The target was a bacterial ABM domain-containing protein: MNTPAKPLALIAVLKASPGNESALKEALLALVEPTRSEPGNIEYTLFEVRDEHGTFYMRECFKDQAALDAHVATPHYQQFAAASGEWFAEAPRLIFLDQVSN

The starting binder was a nanobody of 125 residues: QVQLVESGGGSVQAGGSLRLSCAASGYTDRLQYVGWFRQAPGKEREGVAALRISDGSTYYADSVKGRFTVSLDNAKNTVYLQMNSLKPEDTALYYCAATWYDISGPLSTREYLYWGQGTQVTVSA

Modelled complex:
Amino acid sequence: MNTPAKPLALIAVLKASPGNESALKEALLALVEPTRSEPGNIEYTLFEVRDEHGTFYMRECFKDQAALDAHVATPHYQQFAAASGEWFAEAPRLIFLDQVSN
Amino acid sequence: QVQLVESGGGSVQAGGSLRLSCAASGYTDRLQYVGWFRQAPGKEREGVAALRISDGSTYYADSVKGRFTVSLDNAKNTVYLQMNSLKPEDTALYYCAATWYDISGPLSTREYLYWGQGTQVTVSA
């Protein structure tokens, strides 16, 4: 019986600059379905912070490091990354998580 | 989209110096951190030195402090690693890495998104 590789869980925090809230939201939504179609993606769910318009959390999970590397190499990720300077108030934060509950 | 190409590796006697270069191309204007990592045979890849682009802050592994210096030439989109007083234990494949995210572990491999192919450094006794 094989033990699977430990999944990578992470949260991206993305804040739109004033006036760019809708543009950032649309760009992030455009990532959702292509990312979920990646063989190594387990979860990709976009949230907007209640009462903080223009602040988004992307809850993400990938099967392993190779799956995350493949995600970064995709055209849809690369296109988003290349355009990132258009929307952000500050550099996005990427938070890697260790699961501590079942 | 972001490509990193390392150069400057080679063989040198203990006590010698080498200067590594990492040329970045593609969508580089939003990069927040660049770093140098190394992997010796049979060992895990480890952080060596890193630089936060916005303010020039530098970070070093304890094993290289005082011997290695990371620096940035923005005009050339090139990051350098000056390695002085080299020791046999510095022998490794050296990688350049970068990310556009704000991160908390500048020497942590998992926080970097873009990687070069590596350049070999060999230090003989």

The site on the target comprised a helical surface (L68, V72 and much of Y77 to G85), loop residues F88, A91 and P92, and strand residues A12 and R93 to F96. The nanobody, numbered sequentially along its chain, met it mainly through CDR3, with further contacts from CDR1 and framework residue Q1. All structures and outcomes here came from computation, and none was measured in an assay. Each round mutated the best design so far, called the reference, and was compared with it.

Round 1 introduced R30W+W100D+R110K+L113F. In CDR1, R30 had rested on target G85. In CDR3, W100 had hydrogen-bonded to target Y77 and packed against Y77, F80, A81, S84, F88 and P92; R110 had touched target F96 and formed a salt bridge with D98; and L113 had lain against target V72. Assuming the binder acquired these mutations, the complex was predicted to be far less stable. No reliable pose emerged. A small, charged aspartate seemed a poor substitute for tryptophan on a largely nonpolar patch, but any of the four mutations could have contributed.

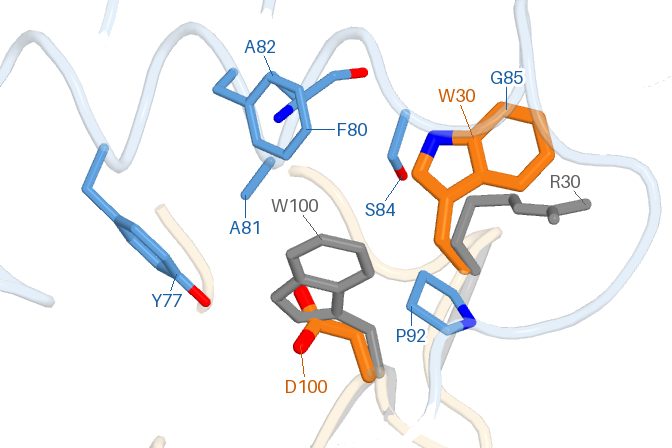
R30W and W100D, overlaid on the earlier pose near target Y77, F80, A81 and G85, with old side chains gray, new ones orange and target residues blue. The close-ups each come from a single predicted structure, whose polar contacts are dashed; only those that persist from model to model count as bonds in the text.

Round 2 tested R30W+R110K alone, again replacing the arginines beside target G85 and D98. In their presence, predicted binding appeared greatly diminished, and the binder's position was again uncertain. This pair sufficed for a large loss, so round 1 could not be blamed simply on W100D. Tryptophan may have been too bulky at 30, or lysine may have reproduced arginine's contacts poorly at 110.

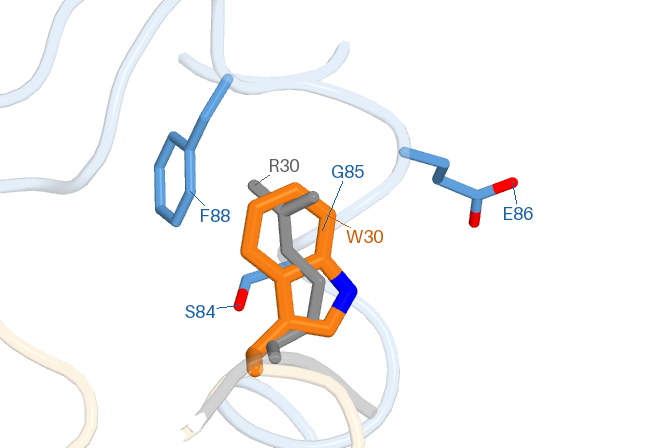
R30W near target S84, G85, E86 and F88.

Round 3 made Y101F+D102E+S104D+S108N in CDR3. Y101 had hydrogen-bonded to target Y77 and packed on P92 and L94, while D102 had paired its backbone with that of target P92. Neither serine had a steady contact. The predicted consequence was strengthened binding, and the variant became the reference. F101 gave up the hydrogen bond but added packing against target R93. E102 also packed on R93 and extended the backbone pairing to L94, D104 formed a salt bridge with R93, and N108 remained off the interface. Together, the mutations probably fastened CDR3 more closely to the target strand, with acidic side chains complementing its arginine.

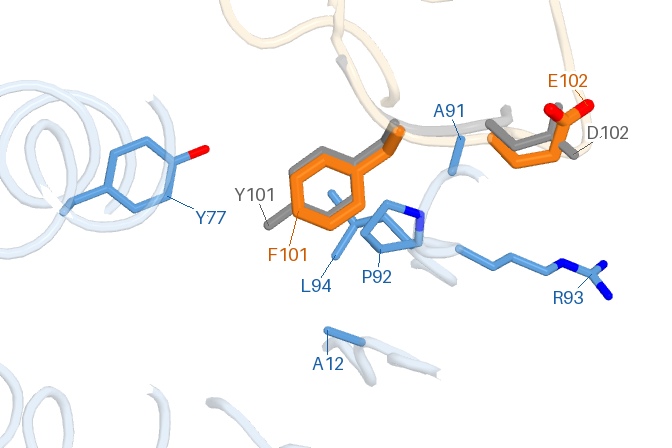
Y101F and D102E beside target Y77, P92, R93 and L94.

Round 4 made F101L, replacing the ring that lay against target P92, R93 and L94. With leucine there, the complex was expected to be much less stable. L101 still touched P92 and L94 but no longer R93, and neighboring E102 lost both its packing on R93 and its backbone bond to L94. Hydrophobicity alone evidently did not suffice: the broad, flat ring probably helped hold the adjacent backbone against the strand.

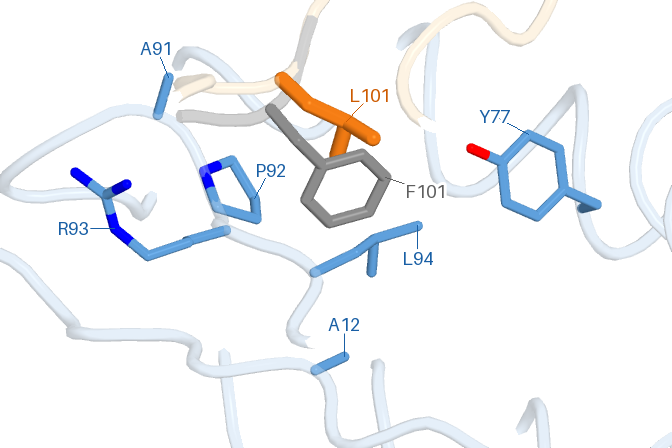
F101L beside target P92, R93 and L94.

Round 5 combined T109S+Y114Q in CDR3. T109 had no stable contact, and Y114 had packed on target V72. With both present, modelled binding appeared enhanced, and they were carried forward. S109 made no steady contact either, and Q114 only grazed target V72 and Q78. New hydrogen bonds arose in CDR1, from Y27 to target Q78 and from R30 to target S84. Removing the bulky ring may have let the binder settle differently against the helices, although the two mutations were not separated.

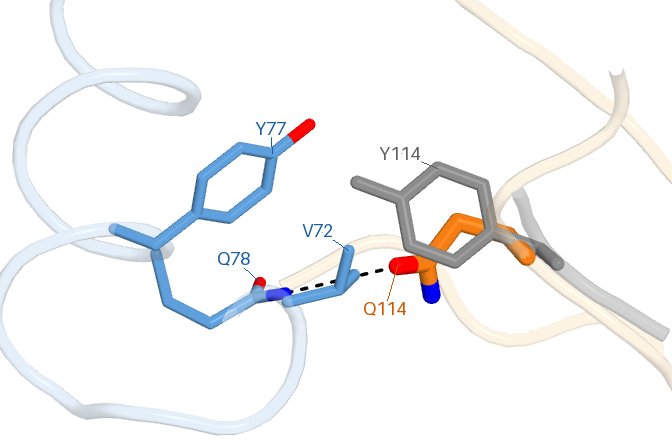
Y114Q near target V72, Y77 and Q78.

Round 6 introduced R30L+D104W. R30 had been hydrogen-bonding to target S84 and the backbone of A82, and D104 had formed the salt bridge with target R93. The computed consequence was severely weakened binding, with no dependable pose. Leucine's side chain cannot donate hydrogen bonds and tryptophan has no negative charge, so the pair plausibly removed polar anchors from both loops.

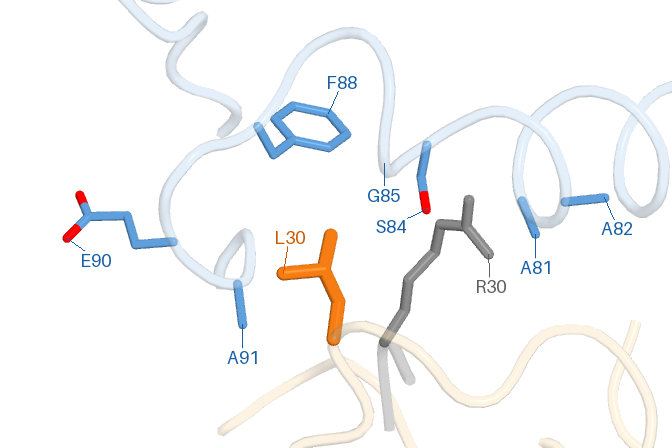
R30L, overlaid on the earlier pose near target A81, A82, S84 and G85.

Round 7 made E102F, at the residue that paired its backbone with target P92 and L94 and packed on R93. Given this mutation, the complex was predicted to be far less stable. Yet F102 kept the same backbone bonds and packing partner, so the contacts did not explain the loss. One possibility was that a negative charge near R93 helped even without a direct salt bridge.

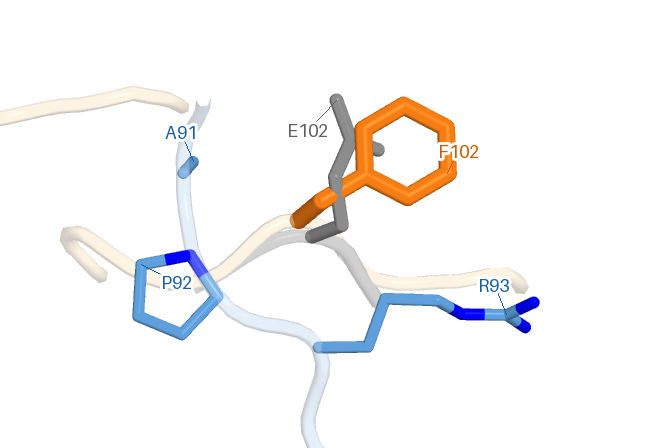
E102F beside target A91, P92 and R93.

Round 8 changed CDR3 by I103L+D104V+E111D+L113Y. I103 had brushed target L94, D104 had paired with R93, and E111 and L113 had rested on target F96 and V72, respectively. In the presence of this set, predicted binding appeared sharply diminished, and the binder could not be placed with confidence. Valine could not keep the salt bridge, aspartate shortened the reach toward F96, and tyrosine added bulk beside V72. Each was a possible cause.

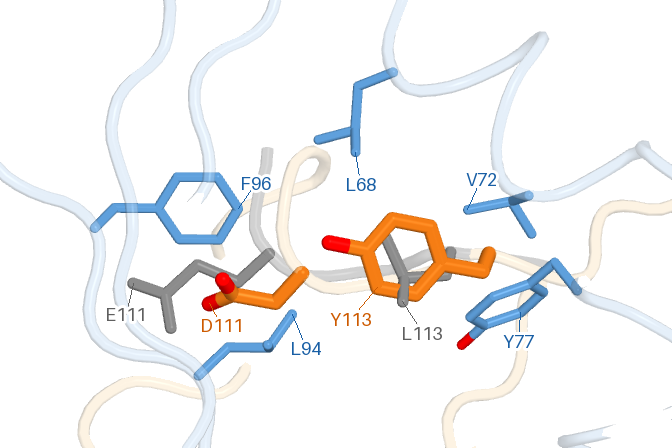
L113Y and E111D near target L68, V72, L94 and F96.

Round 9 introduced Y27R+R30K+F101G+E111K. In CDR1, Y27 had hydrogen-bonded to target Q78 and packed on A81 and A82, while R30 had bonded to A82 and S84. F101 had covered target P92 to L94, and E111 had touched F96. The expected consequence was greatly weakened binding, and no trustworthy pose was found. Since even leucine had served poorly at 101, glycine was a likely contributor, though the added positive charge and altered CDR1 could also have mattered.

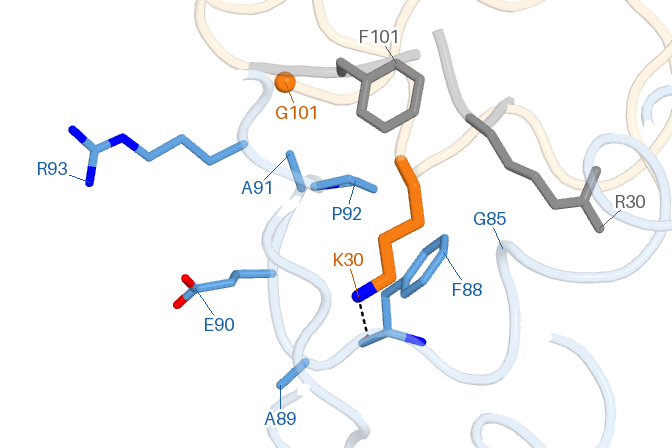
R30K and F101G near target G85, F88, P92 and R93.

Round 10 combined T99I+F101Y+N108I+Q114Y in CDR3. T99 and N108 had no steady contacts, F101 had packed on target P92 to L94, and Q114 had lightly touched target V72 and Q78. Assuming these substitutions, the modelled complex was less stable. I99 just reached target L94, I108 stayed off the interface, and Y101 kept the phenylalanine's packing partners. Y114 returned to V72, and the bond from binder Y27 to target Q78 disappeared. This mirrored round 5 and suggested, without proving, that tyrosine at 114 interfered with that bond.

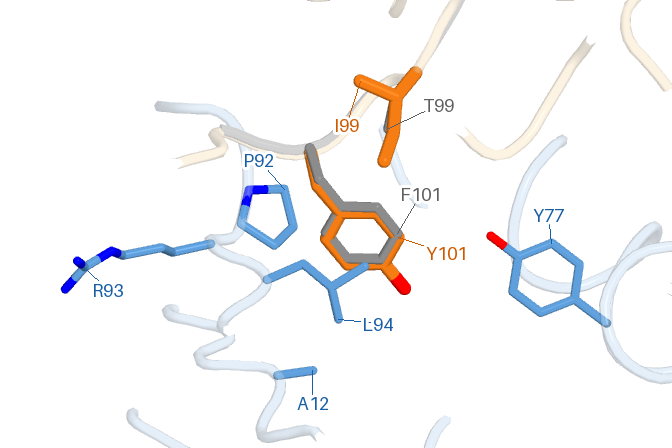
F101Y and T99I near target Y77, P92, R93 and L94.

Round 11 made I53R in CDR2, where isoleucine had no stable contact with the target. With arginine present, predicted binding appeared essentially unaffected, and the reference was retained. R53 found no partner either, which probably explained why so large a chemical change mattered so little.

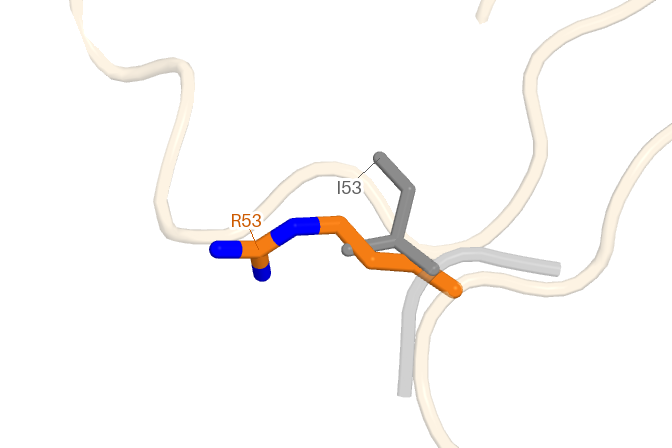
I53R, with no target residue close enough to be drawn.

Round 12 introduced R30W+W100D+F101Y+E102D. R30 had bonded to target A82 and S84, and W100 had bonded to Y77 while packing on the patch from F80 to P92. F101 and E102 had lain along target P92 to L94. The predicted consequence was much weaker binding, without a credible pose. Y101 and D102 had both been compatible with a pose in the starting design, so suspicion fell mainly on R30W and W100D, which removed arginine's hydrogen bonds and tryptophan's broad packing surface.

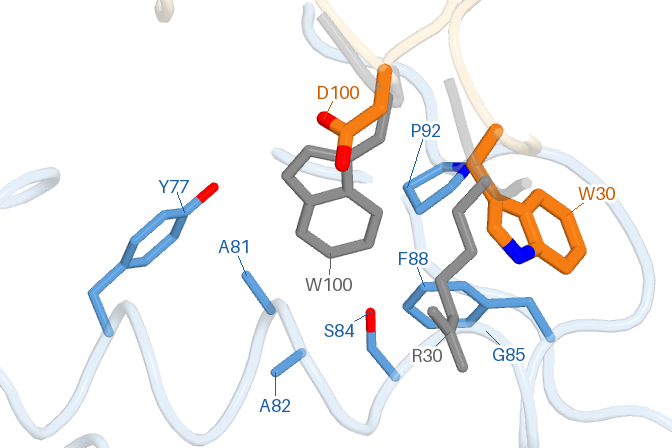
W100D and R30W near target Y77, A81, A82, S84 and F88.

Round 13 made Y112F, at a CDR3 position with no lasting target contact. With this mutation, the complex was expected to be about as stable as before, and the reference stayed unchanged. F112 likewise remained off the interface, so the lost hydroxyl apparently had little role in recognition.

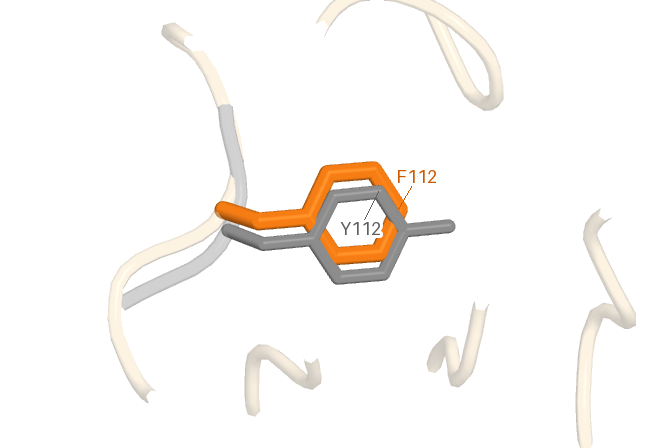
Y112F, with no target residue near enough to be shown.

Round 14 tested T99I alone, replacing the CDR3 threonine that had no steady contact. In its presence, computed binding appeared enhanced, and the variant became the reference. I99 made only glancing contact with target L94, which hardly explained the gain by itself. Isoleucine keeps threonine's branched shape while removing its hydroxyl, and may have better suited the nonpolar surroundings or steadied the loop. The loss in round 10 thus probably came from the accompanying mutations, which had masked a useful one.

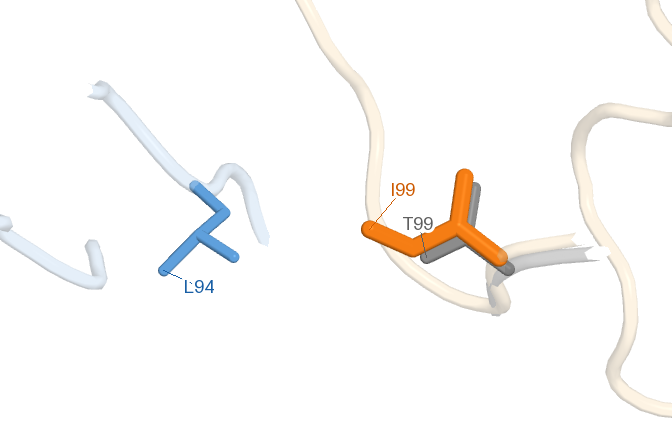
T99I beside target L94.

Round 15 combined F101Y+I103Y. F101 had packed along target P92 to L94, and I103 had only skimmed L94. The modelled consequence was severely weakened binding, with the pose left unresolved. Because earlier designs containing Y101 had kept their poses, crowding by the larger ring at 103 was the likelier cause, though this was not tested separately.

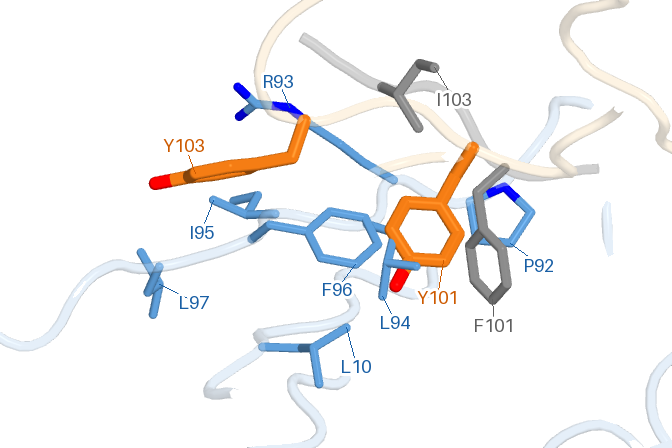
F101Y and I103Y, overlaid on the earlier pose along target P92 to L97.

Round 16 introduced W100F+F101M+I103L+R110Q. W100 had bonded to target Y77 and covered the adjoining patch, and F101 had lain on target P92 to L94. I103 and R110 had only marginal contacts, with target L94 and F96, respectively. Assuming the binder acquired this set, the complex was predicted to be far less stable, and no reliable pose remained. Phenylalanine lacks tryptophan's hydrogen-bond donor and methionine lacks a flat ring, so even these conservative-looking exchanges may have undermined the center of the interface.

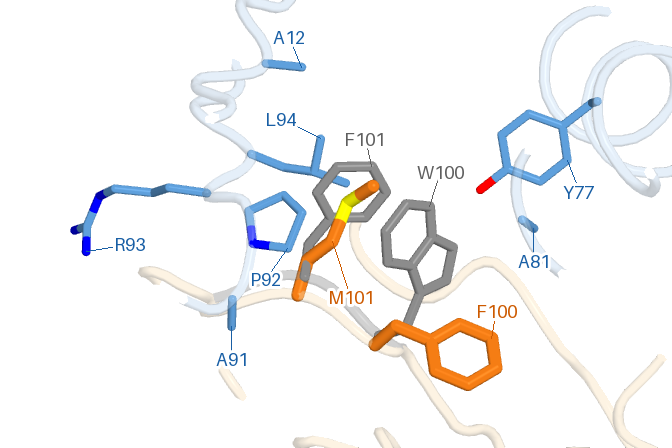
W100F and F101M near target Y77, A81, P92, R93 and L94.

The best design overall was the reference from round 14, which carried T99I+Y101F+D102E+S104D+S108N+T109S+Y114Q. Its interface was modelled with confidence, and its predicted binding was far better than that of the starting nanobody.

Its sequence was: QVQLVESGGGSVQAGGSLRLSCAASGYTDRLQYVGWFRQAPGKEREGVAALRISDGSTYYADSVKGRFTVSLDNAKNTVYLQMNSLKPEDTALYYCAAIWFEIDGPLNSREYLQWGQGTQVTVSA

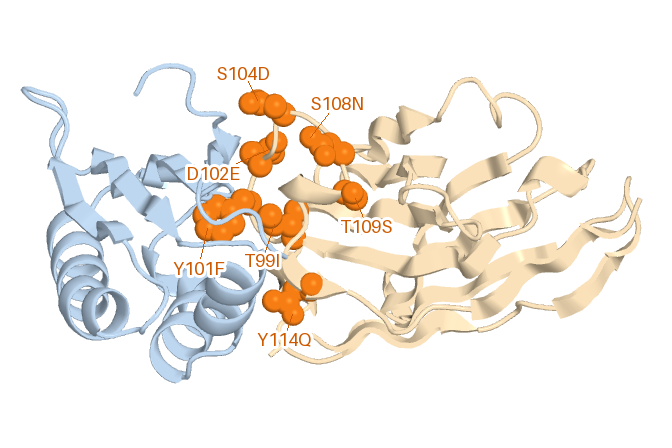
The whole final complex, with the target pale blue, the binder pale orange and side chains that differ from the start shown as orange spheres.

Against this target, the predictions favored a CDR3 that bridged the helices and the strand. Tryptophan at 100 bonded to target Y77 and covered the patch around F80, A81 and F88, while phenylalanine at 101 lay along P92 to L94. Glutamate at 102 paired its backbone with the strand, and aspartate at 104 matched the charge of target R93. In CDR1, Y27 and R30 supplied hydrogen bonds to target Q78, A82 and S84. At the margins, binder E111 rested on target F96, and L113 on L68 and V72. Isoleucine was preferred to threonine at 99, and glutamine at 114 was favored in combination with serine at 109.

The clearest changes to avoid, each predicted to be very costly on its own, were leucine at 101 and phenylalanine at 102. Every variant that replaced R30, W100, I103, D104, R110 or E111 also fared much worse, but always with other mutations present, so the case for keeping each was less certain. Positions 53 and 112, away from the interface, tolerated the substitutions tried without a predicted gain.